Q: What surface does this 91-residue minibinder cover? The target is a lysozyme inhibitor LprI-like N-terminal domain-containing protein from Chromatiaceae.

Target sequence: MQRCASQRYQTADARLNRVYRRLLSQLPSERRAKLRTAQRAWMEFRDKHLDFVVSSVEGGTMAPVLSLSEKAAMTERRAKELEGWLE

Starting binder: EEEELDEEGLLSEEEREELYKKYFSGDKDDKFARMLEEFYYEQEQLLRKLLALAKKNGGSKKALKKIIKLYNEYMELAYKSHADMEKAMIN

This is the structural model for those sequences.
């Protein structure tokens, strides 16, 4: 019953990892290193963004749900961005 | 006055342009530029939503300042992340 946001995130994460691995496999080694650097920077951005989201509802019971829902949305958006580069 | 304070911590359009120029140089691919514009617009809308939510939940000036501080911090990371992506995919 509490799994809708978690399943959304897990689906988005699998989608992102799949497209990320496809991009890595298509790039020459020099560009692979740059893509890994970009992905690490995105993860730092993601984590700070979640801190920002949680800060608006500190002390409320909605913070875990809001945080997980936003994490899923960010991951979906990133997956779509990377999929646009496969072409 | 209080409404003006809510906007004082935000980057102006000029400040965003300067930050963009700090991390990006030269002409940009149209697709990449459009993606950046959409992303930054969405972040501004999200900030306004979260500030309104914090005010509705009894947010103090201290709480609102914390939200804005975190926004500015993650926006710097966002610019860096997009610059790294440009280097990987475009040059």
């Amino acid at each position: 019953m509490q799994r809708c946001a978690s399943q959304r995130y897990q689906t988005a994460d699998a989608r992102l990892n799949r497209v990320y691995r496809r991009l890595l496999s298509q790039l020459p080694s020099e560009r692979r290193a740059k893509l890994r650097t970009a992905q690490r920077a995105w993860m730092e951005f993601r984590d700070k963004h979640l801190d920002f989201v949680v800060s608006s509802v500190e002390g409320g019971t909605m913070a875990p749900v809001l945080s997980l829902s936003e994490k899923a949305a960010m991951t979906e958006r990133r997956a779509k961005e990377l999929e646009g580069w496969l072409e | 006055e209080e409404e003006e304070l809510d906007e004082e911590g935000l980057l102006s359009e000029e400040e965003r342009e300067e930050l963009y120029k700090k991390y990006f140089s030269g002409d940009k691919d149209d697709k990449f530029a459009r993606m950046l514009e959409e992303f930054y617009y969405e972040q501004e809308q999200l900030l306004r939503k979260l500030l309104a939510l914090a005010k509705k939940n009894g947010g103090s000036k201290k709480a609102l300042k914390k939200i804005i501080k975190l926004y500015n911090e993650y926006m710097e990371l966002a610019y860096k992340s997009h610059a790294d992506m440009e280097k990987a995919m475009i040059n």

A: Its second and third helices cover a mostly helical face, running from the target's Leu35 and Trp85 past Ala38, Ala41 and Phe45 to Phe52 and Ser56. Charged target residues such as Arg31, Lys48 and Arg77 lie alongside. All structures and binding effects here are a prediction model's estimates, not measurements.

Q: In the binder, Phe39 rests on target Phe45, Tyr71 on Phe52 and Asp84 on Ala38. Tyr74 touches Phe45, Lys48 and Phe52 and hydrogen-bonds to His49. Does F39A/Y71A/Y74S/D84L improve binding?

A: No, predicted binding stays about the same, so the starting design stands. Binder Ala39 has no stable contact and Ser74 only grazes the target, but Ala71 still meets Phe52, Leu84 reaches Thr37 and Ala38, and Gln43 moves against Phe45. Three aromatic rings go at little net cost, though gains and losses may be cancelling.

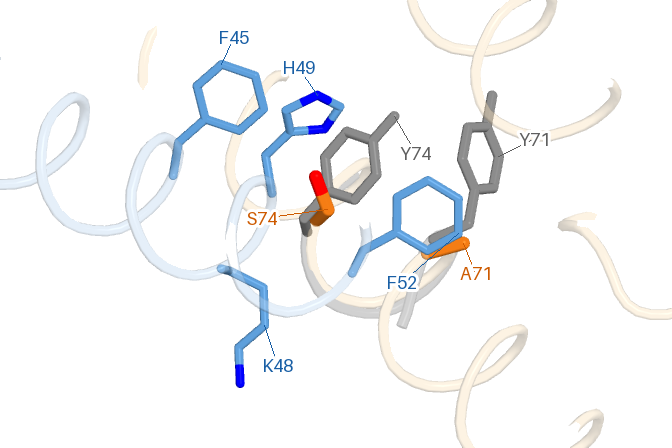
Y74S and Y71A beside target Phe45, Lys48, His49 and Phe52, with old side chains gray, new ones orange and target residues blue. Dashes in these pictures mark polar contacts in a single prediction; the text counts only contacts that most of the models share.

Q: Binder Ala78, in the third helix, sits against target Phe45. Is A78V affinity-enhancing, affinity-reducing or neutral?

A: Strongly affinity-reducing in the prediction, with no reliable bound arrangement. Valine branches right next to the backbone, and there is probably too little room for that against the ring.

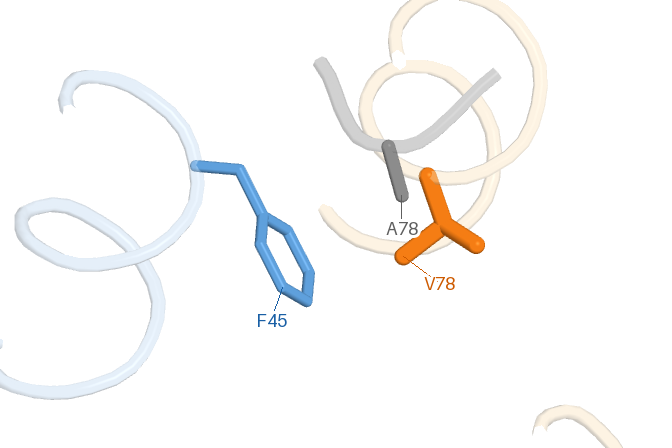
A78V beside target Phe45.

Q: Binder Ser81 lies against target Ala41 and Trp42. What is the call on S81A: keep, cut or indifferent?

A: Keep; predicted binding improves, making this the best design so far. Alanine holds both contacts, and binder Leu70 picks up target Asp51. Removing a hydroxyl from a largely nonpolar spot probably helps, as may alanine's preference for helices.

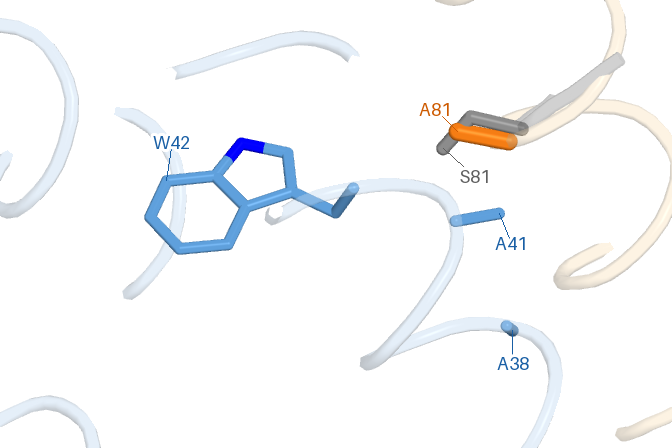
S81A with target Ala38, Ala41 and Trp42.

Q: Binder Phe39, in the second helix, leans on target Phe45. True or false: adding F39N makes binding less tight.

A: True, it is predicted to bind far less tightly, and the model cannot place it with confidence. Since alanine was tolerated here amid other mutations, the trouble may be a polar amide beside the target's ring as much as the loss of phenylalanine.

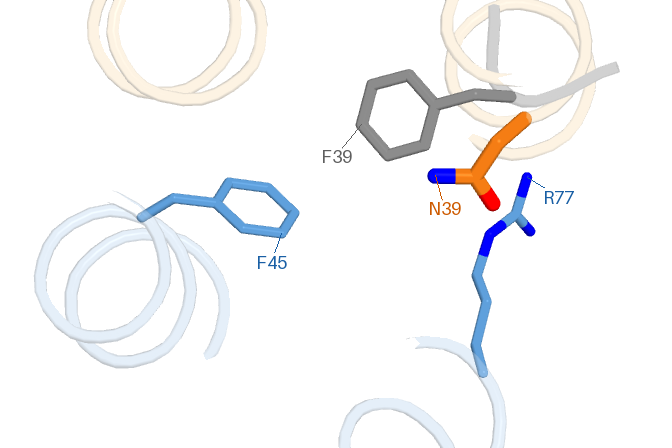
F39N laid onto the earlier design's pose, with target Phe45 and Arg77.

Q: Binder Tyr71 contacts target Phe52. Does Y71F make it bind better?

A: No, computed binding is about level, and tyrosine stays. The new ring still meets Phe52, suggesting that the hydroxyl matters little. Farther off, binder Met89 gains target Leu23 while binder Phe32 loses Trp85.

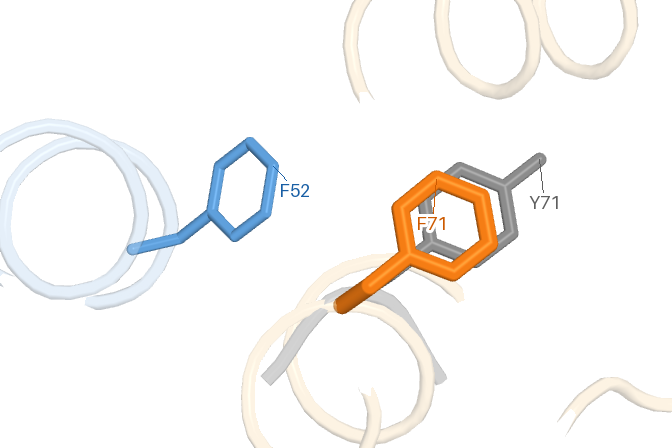
Y71F next to target Phe52.

Q: Binder Ala63 and Lys80 just brush target Glu58 and Ala41, respectively. Leu77 lies on Glu44, Phe45 and Lys48, while Ala88 touches Lys34 and Leu35 and makes a backbone hydrogen bond to Arg31. How would you classify A63I/L77Y/K80R/A88Y?

A: As sharply affinity-reducing, by prediction. No dependable complex emerges. All four side chains grow, so crowding is plausible, but no single mutation can be blamed.

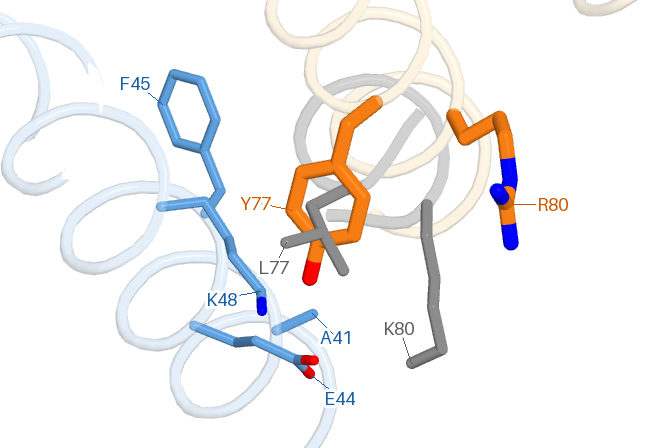
L77Y and K80R with target Ala41, Glu44, Phe45 and Lys48.

Q: A88Q alone changes that binder alanine beside target Arg31, Lys34 and Leu35. Keep, cut or indifferent?

A: Cut; modelled binding worsens greatly, and the binder's placement becomes uncertain. The end of the third helix may need a small residue to settle close to the target.

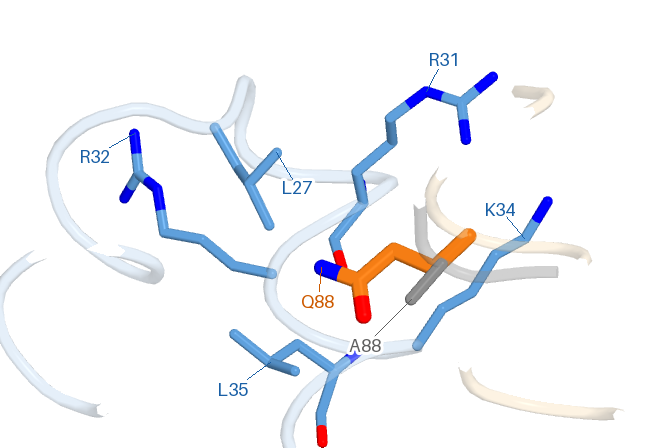
A88Q superimposed on the earlier design's pose, with target Leu27, Arg31, Arg32, Lys34 and Leu35.

Q: Binder Tyr74 spreads across target Phe45, Lys48, His49 and Phe52. True or false: Y74S binds less tightly than the best design so far.

A: False; it is predicted to bind more tightly, and Y74S joins S81A. Serine touches Lys48 and hydrogen-bonds to His49, and binder Gln43 now bonds to His49 too. Removing the ring seems to let smaller polar groups reach the histidine. The first design also contained Y74S, so its other mutations, or its lack of S81A, may have hidden the benefit.

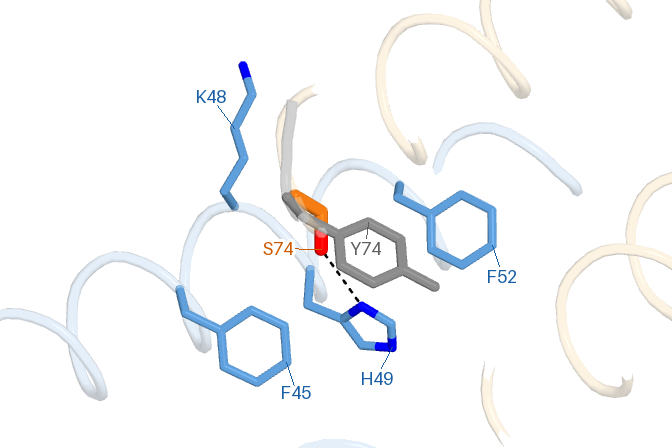
Y74S with target Phe45, Lys48, His49 and Phe52.

Q: With Ser74 in place, binder Phe39 touches target Phe45 and Arg77. Does F39N improve binding here?

A: No, it is expected to bind worse. Asparagine leaves Phe45 and scarcely reaches Arg77, and binder Lys87 loses a backbone hydrogen bond to target Arg31. The amide appears to be a poor substitute for a ring spanning both neighbours.

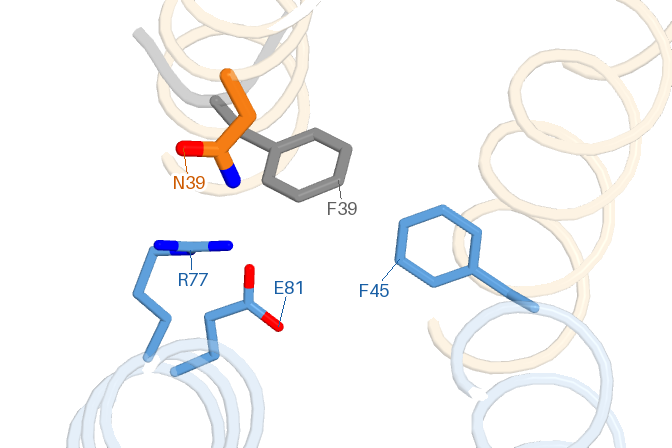
F39N with target Phe45, Arg77 and Glu81.

Q: Binder Leu47 and Leu70 both contact target Phe52, Asp84 sits on Ala38, and Met85 reaches Leu35, Ala38, Leu82 and Trp85. Which class fits L47K/L70K/D84A/M85L?

A: Affinity-enhancing, according to the model, and all four carry into the best design so far. Binder Lys47 hardly meets Phe52, Lys70 lies along Phe52 and Ser55, Ala84 stays on Ala38, and Leu85 keeps only Leu82. Binder Tyr71 gains His49 while Leu46 loses Phe52. Removing a charge beside target Ala38 might help, and lysine's hydrocarbon stem can cover a ring, but the credit cannot be divided.

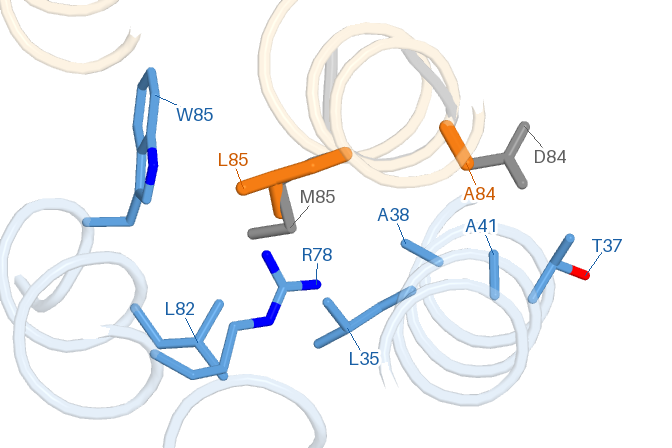
M85L and D84A with target Leu35, Thr37, Ala38, Ala41, Arg78, Leu82 and Trp85.

Q: Binder Phe32 rests on target Trp85, Leu50 on Phe52, Val53 and Ser56, and Ala81 on Ala41 and Trp42, while Leu53 skims Val57. What is your call on F32E/L50Q/L53M/A81S?

A: Cut; predicted binding falls steeply. Binder Glu32 stays on Trp85 and Met53 still skims Val57. Gln50 hydrogen-bonds to Ser56 but loses Val53, Ser81 loses Trp42, and Ser74 no longer bonds to His49. Putting polar groups on three nonpolar contacts probably costs more than the new bonding repays, and one mutation undoes the helpful S81A.

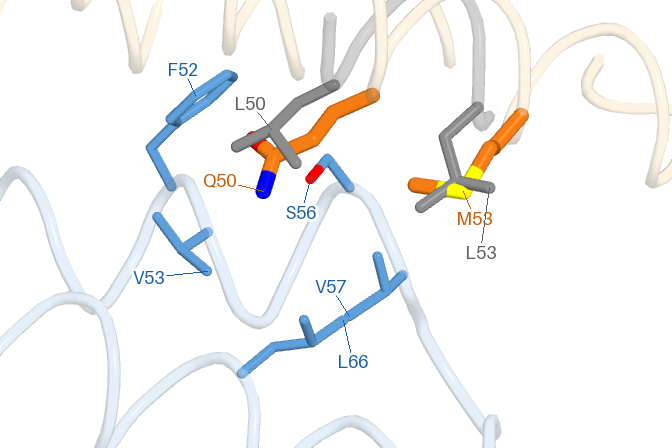
L50Q and L53M with target Phe52, Val53, Ser56, Val57 and Leu66.

Q: Binder Phe39 still bridges target Phe45 and Arg77. True or false: F39N weakens binding in this background.

A: True, the predicted affinity drops. Asparagine holds Arg77 but not Phe45, and binder Lys31 loses its hydrogen bond to the backbone of target Gly84. Across three backgrounds, the result suggests that this spot suits a nonpolar side chain better.

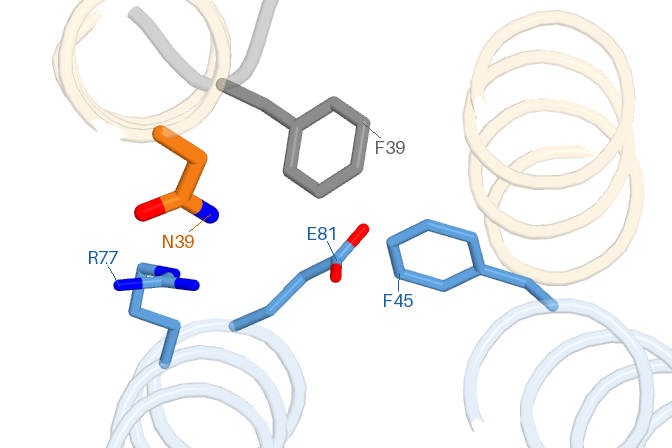
F39N near target Phe45, Arg77 and Glu81.

Q: Binder Lys31 bonds to the backbone of target Gly84, Ala81 meets Ala41 and Trp42, Ala84 meets Ala38, and Ile90 lies on Trp85. Does K31R/A81K/A84G/I90F give better binding?

A: No, it is modelled as far worse, without a trustworthy bound position. Lysine may not fit the close contact at binder position 81, and glycine tends to loosen helices, but neither is tested alone.

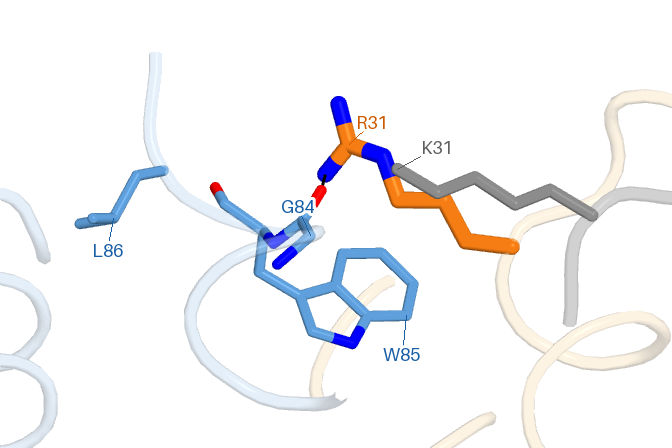
K31R with target Gly84, Trp85 and Leu86.

Q: Binder Tyr71 touches target His49 and Phe52, Glu73 grazes Lys48, Leu77 covers Glu44, Phe45 and Lys48, and Ala78 faces Phe45. Does Y71V/E73D/L77F/A78F enhance affinity, reduce it or leave it alone?

A: It markedly reduces predicted affinity. Both new binder rings keep their predecessors' partners, but Val71 loses His49 and Asp73 has no lasting contact. Binder Ser74 loses Phe45 and its bond to His49, and Phe39 loses Arg77. Extra bulk over target Phe45 may wedge the surfaces apart, which would agree with A78V.

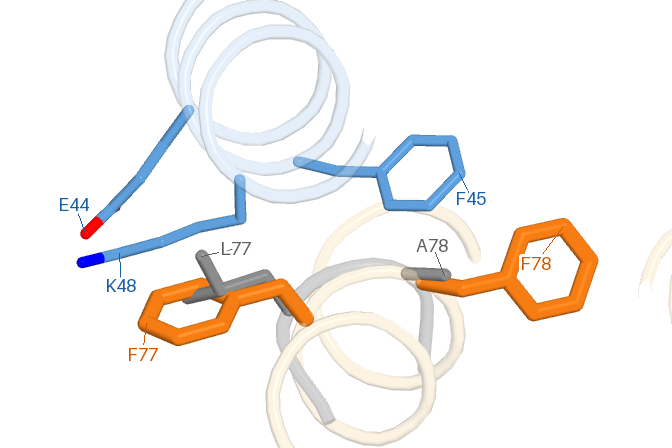
L77F and A78F with target Glu44, Phe45 and Lys48.

Q: Binder Ile67 contacts target Phe52, Ser55 and Ser56, Tyr71 contacts His49 and Phe52, Ala81 contacts Ala41 and Trp42, and Leu85 contacts Leu82. Keep or cut I67H/Y71M/A81L/L85E, or is it indifferent?

A: Cut; computed binding is much poorer, and no convincing complex forms. Possible causes include a charge against target Leu82 and a larger residue against Trp42, though these mutations cannot be separated.

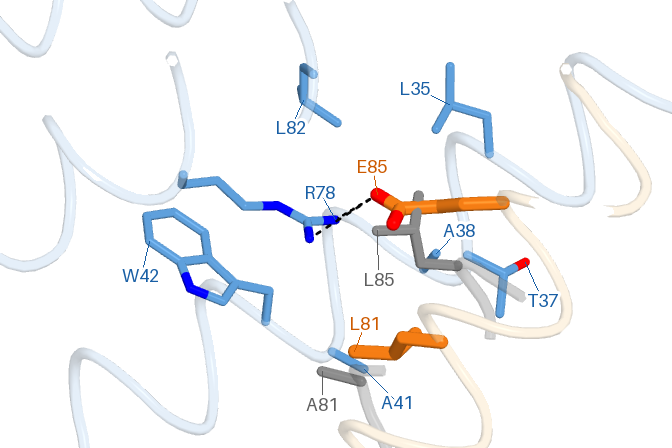
L85E and A81L with target Leu35, Thr37, Ala38, Ala41, Trp42, Arg78 and Leu82.

Q: Binder Ala88 retains its backbone bond to target Arg31 and its contacts with Lys34 and Leu35. True or false: A88Q binds less tightly than the best design so far.

A: True, by a wide predicted margin. Glutamine keeps those contacts and even adds a hydrogen bond to the backbone of Arg31. However, binder Lys87 loses its bond to Arg31, and binder Lys31 its bond to Gly84. The longer side chain may displace its neighbours, so an extra local bond need not mean a better interface.

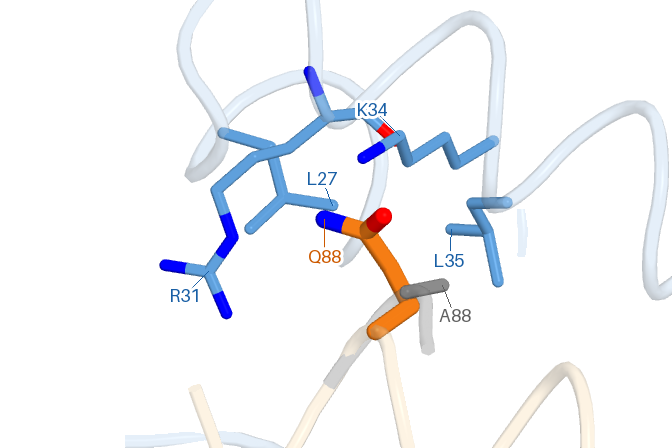
A88Q with target Leu27, Arg31, Lys34 and Leu35.

Q: Binder Glu42 forms a salt bridge with target Arg77. Does E42Y strengthen binding?

A: No, predicted binding hardly moves, so glutamate remains. Tyrosine lies against Arg77 and hydrogen-bonds to target Glu70, while binder Ala54 gains Ser56. These contacts apparently offset the lost charge pair.

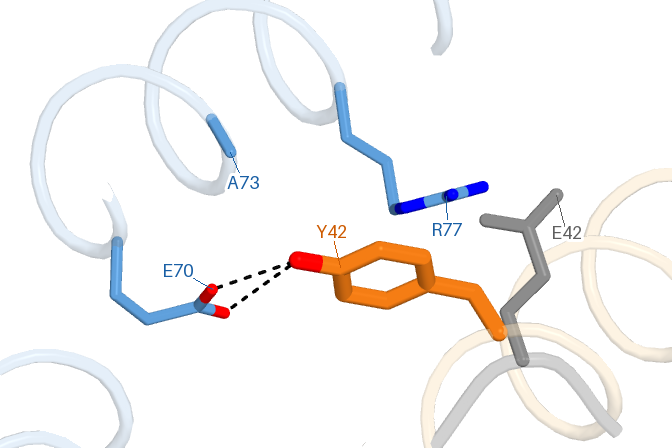
E42Y with target Glu70, Ala73 and Arg77.

Q: Binder Glu38 just reaches target Arg77, Phe39 lies on Phe45 and Arg77, Tyr71 on His49 and Phe52, and Met89 on Leu27 and Trp85. How do you classify E38W/F39W/Y71W/M89V?

A: Affinity-reducing, as modelled. Binder Trp38 contacts Arg77 and Lys80, Trp39 contacts Phe45 and Glu81, and Trp71 keeps both partners. Val89 loses Leu27, and the salt bridge from binder Glu42 disappears. Those losses may outweigh the added surface, but the contacts do not single out a cause.

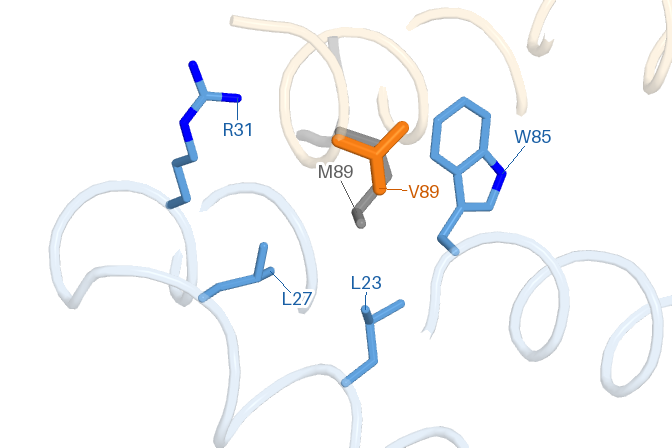
M89V with target Leu23, Leu27, Arg31 and Trp85.

Q: Which design is best overall?

A: The one carrying L47K/L70K/Y74S/S81A/D84A/M85L. It is predicted to bind far better than the start, with a confidently modelled interface.

Final binder: EEEELDEEGLLSEEEREELYKKYFSGDKDDKFARMLEEFYYEQEQLKRKLLALAKKNGGSKKALKKIIKKYNESMELAYKAHAALEKAMIN

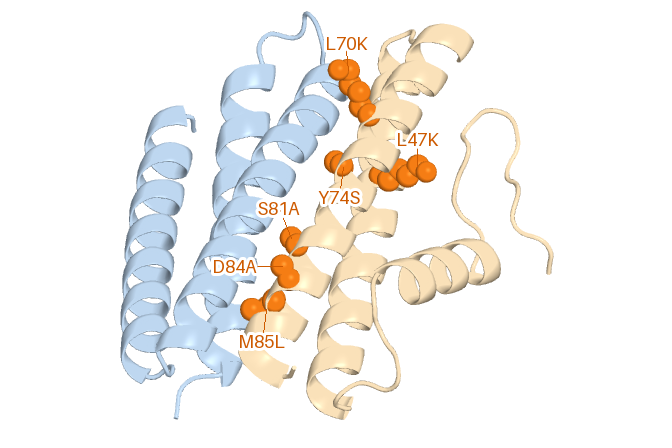
The final complex, with the target pale blue, the binder pale orange and side chains that differ from the start as orange spheres.

Q: What does this target want from a binder?

A: The predictions favor small side chains where the third helix runs close to the target: alanine at binder position 78 against Phe45, at 81 against Ala41 and Trp42, and at 88 against Lys34 and Leu35. They also favor serine at 74, which shares target His49 with binder Gln43.

Around these, they favor nonpolar cover, most clearly binder Phe39 on target Phe45. Binder Leu50 and Ile67 on Phe52, Leu77 on Phe45, Leu85 on Leu82, and Phe32, Met89 and Ile90 on Trp85 complete that cover, although none is tested alone. Binder position 71 accepts tyrosine or phenylalanine, and 42 accepts glutamate or tyrosine.

The predictions argue against asparagine at binder position 39, added bulk at 78 or 88, and changes that gain one contact while breaking the hydrogen bonds to target His49, Arg31 or Gly84.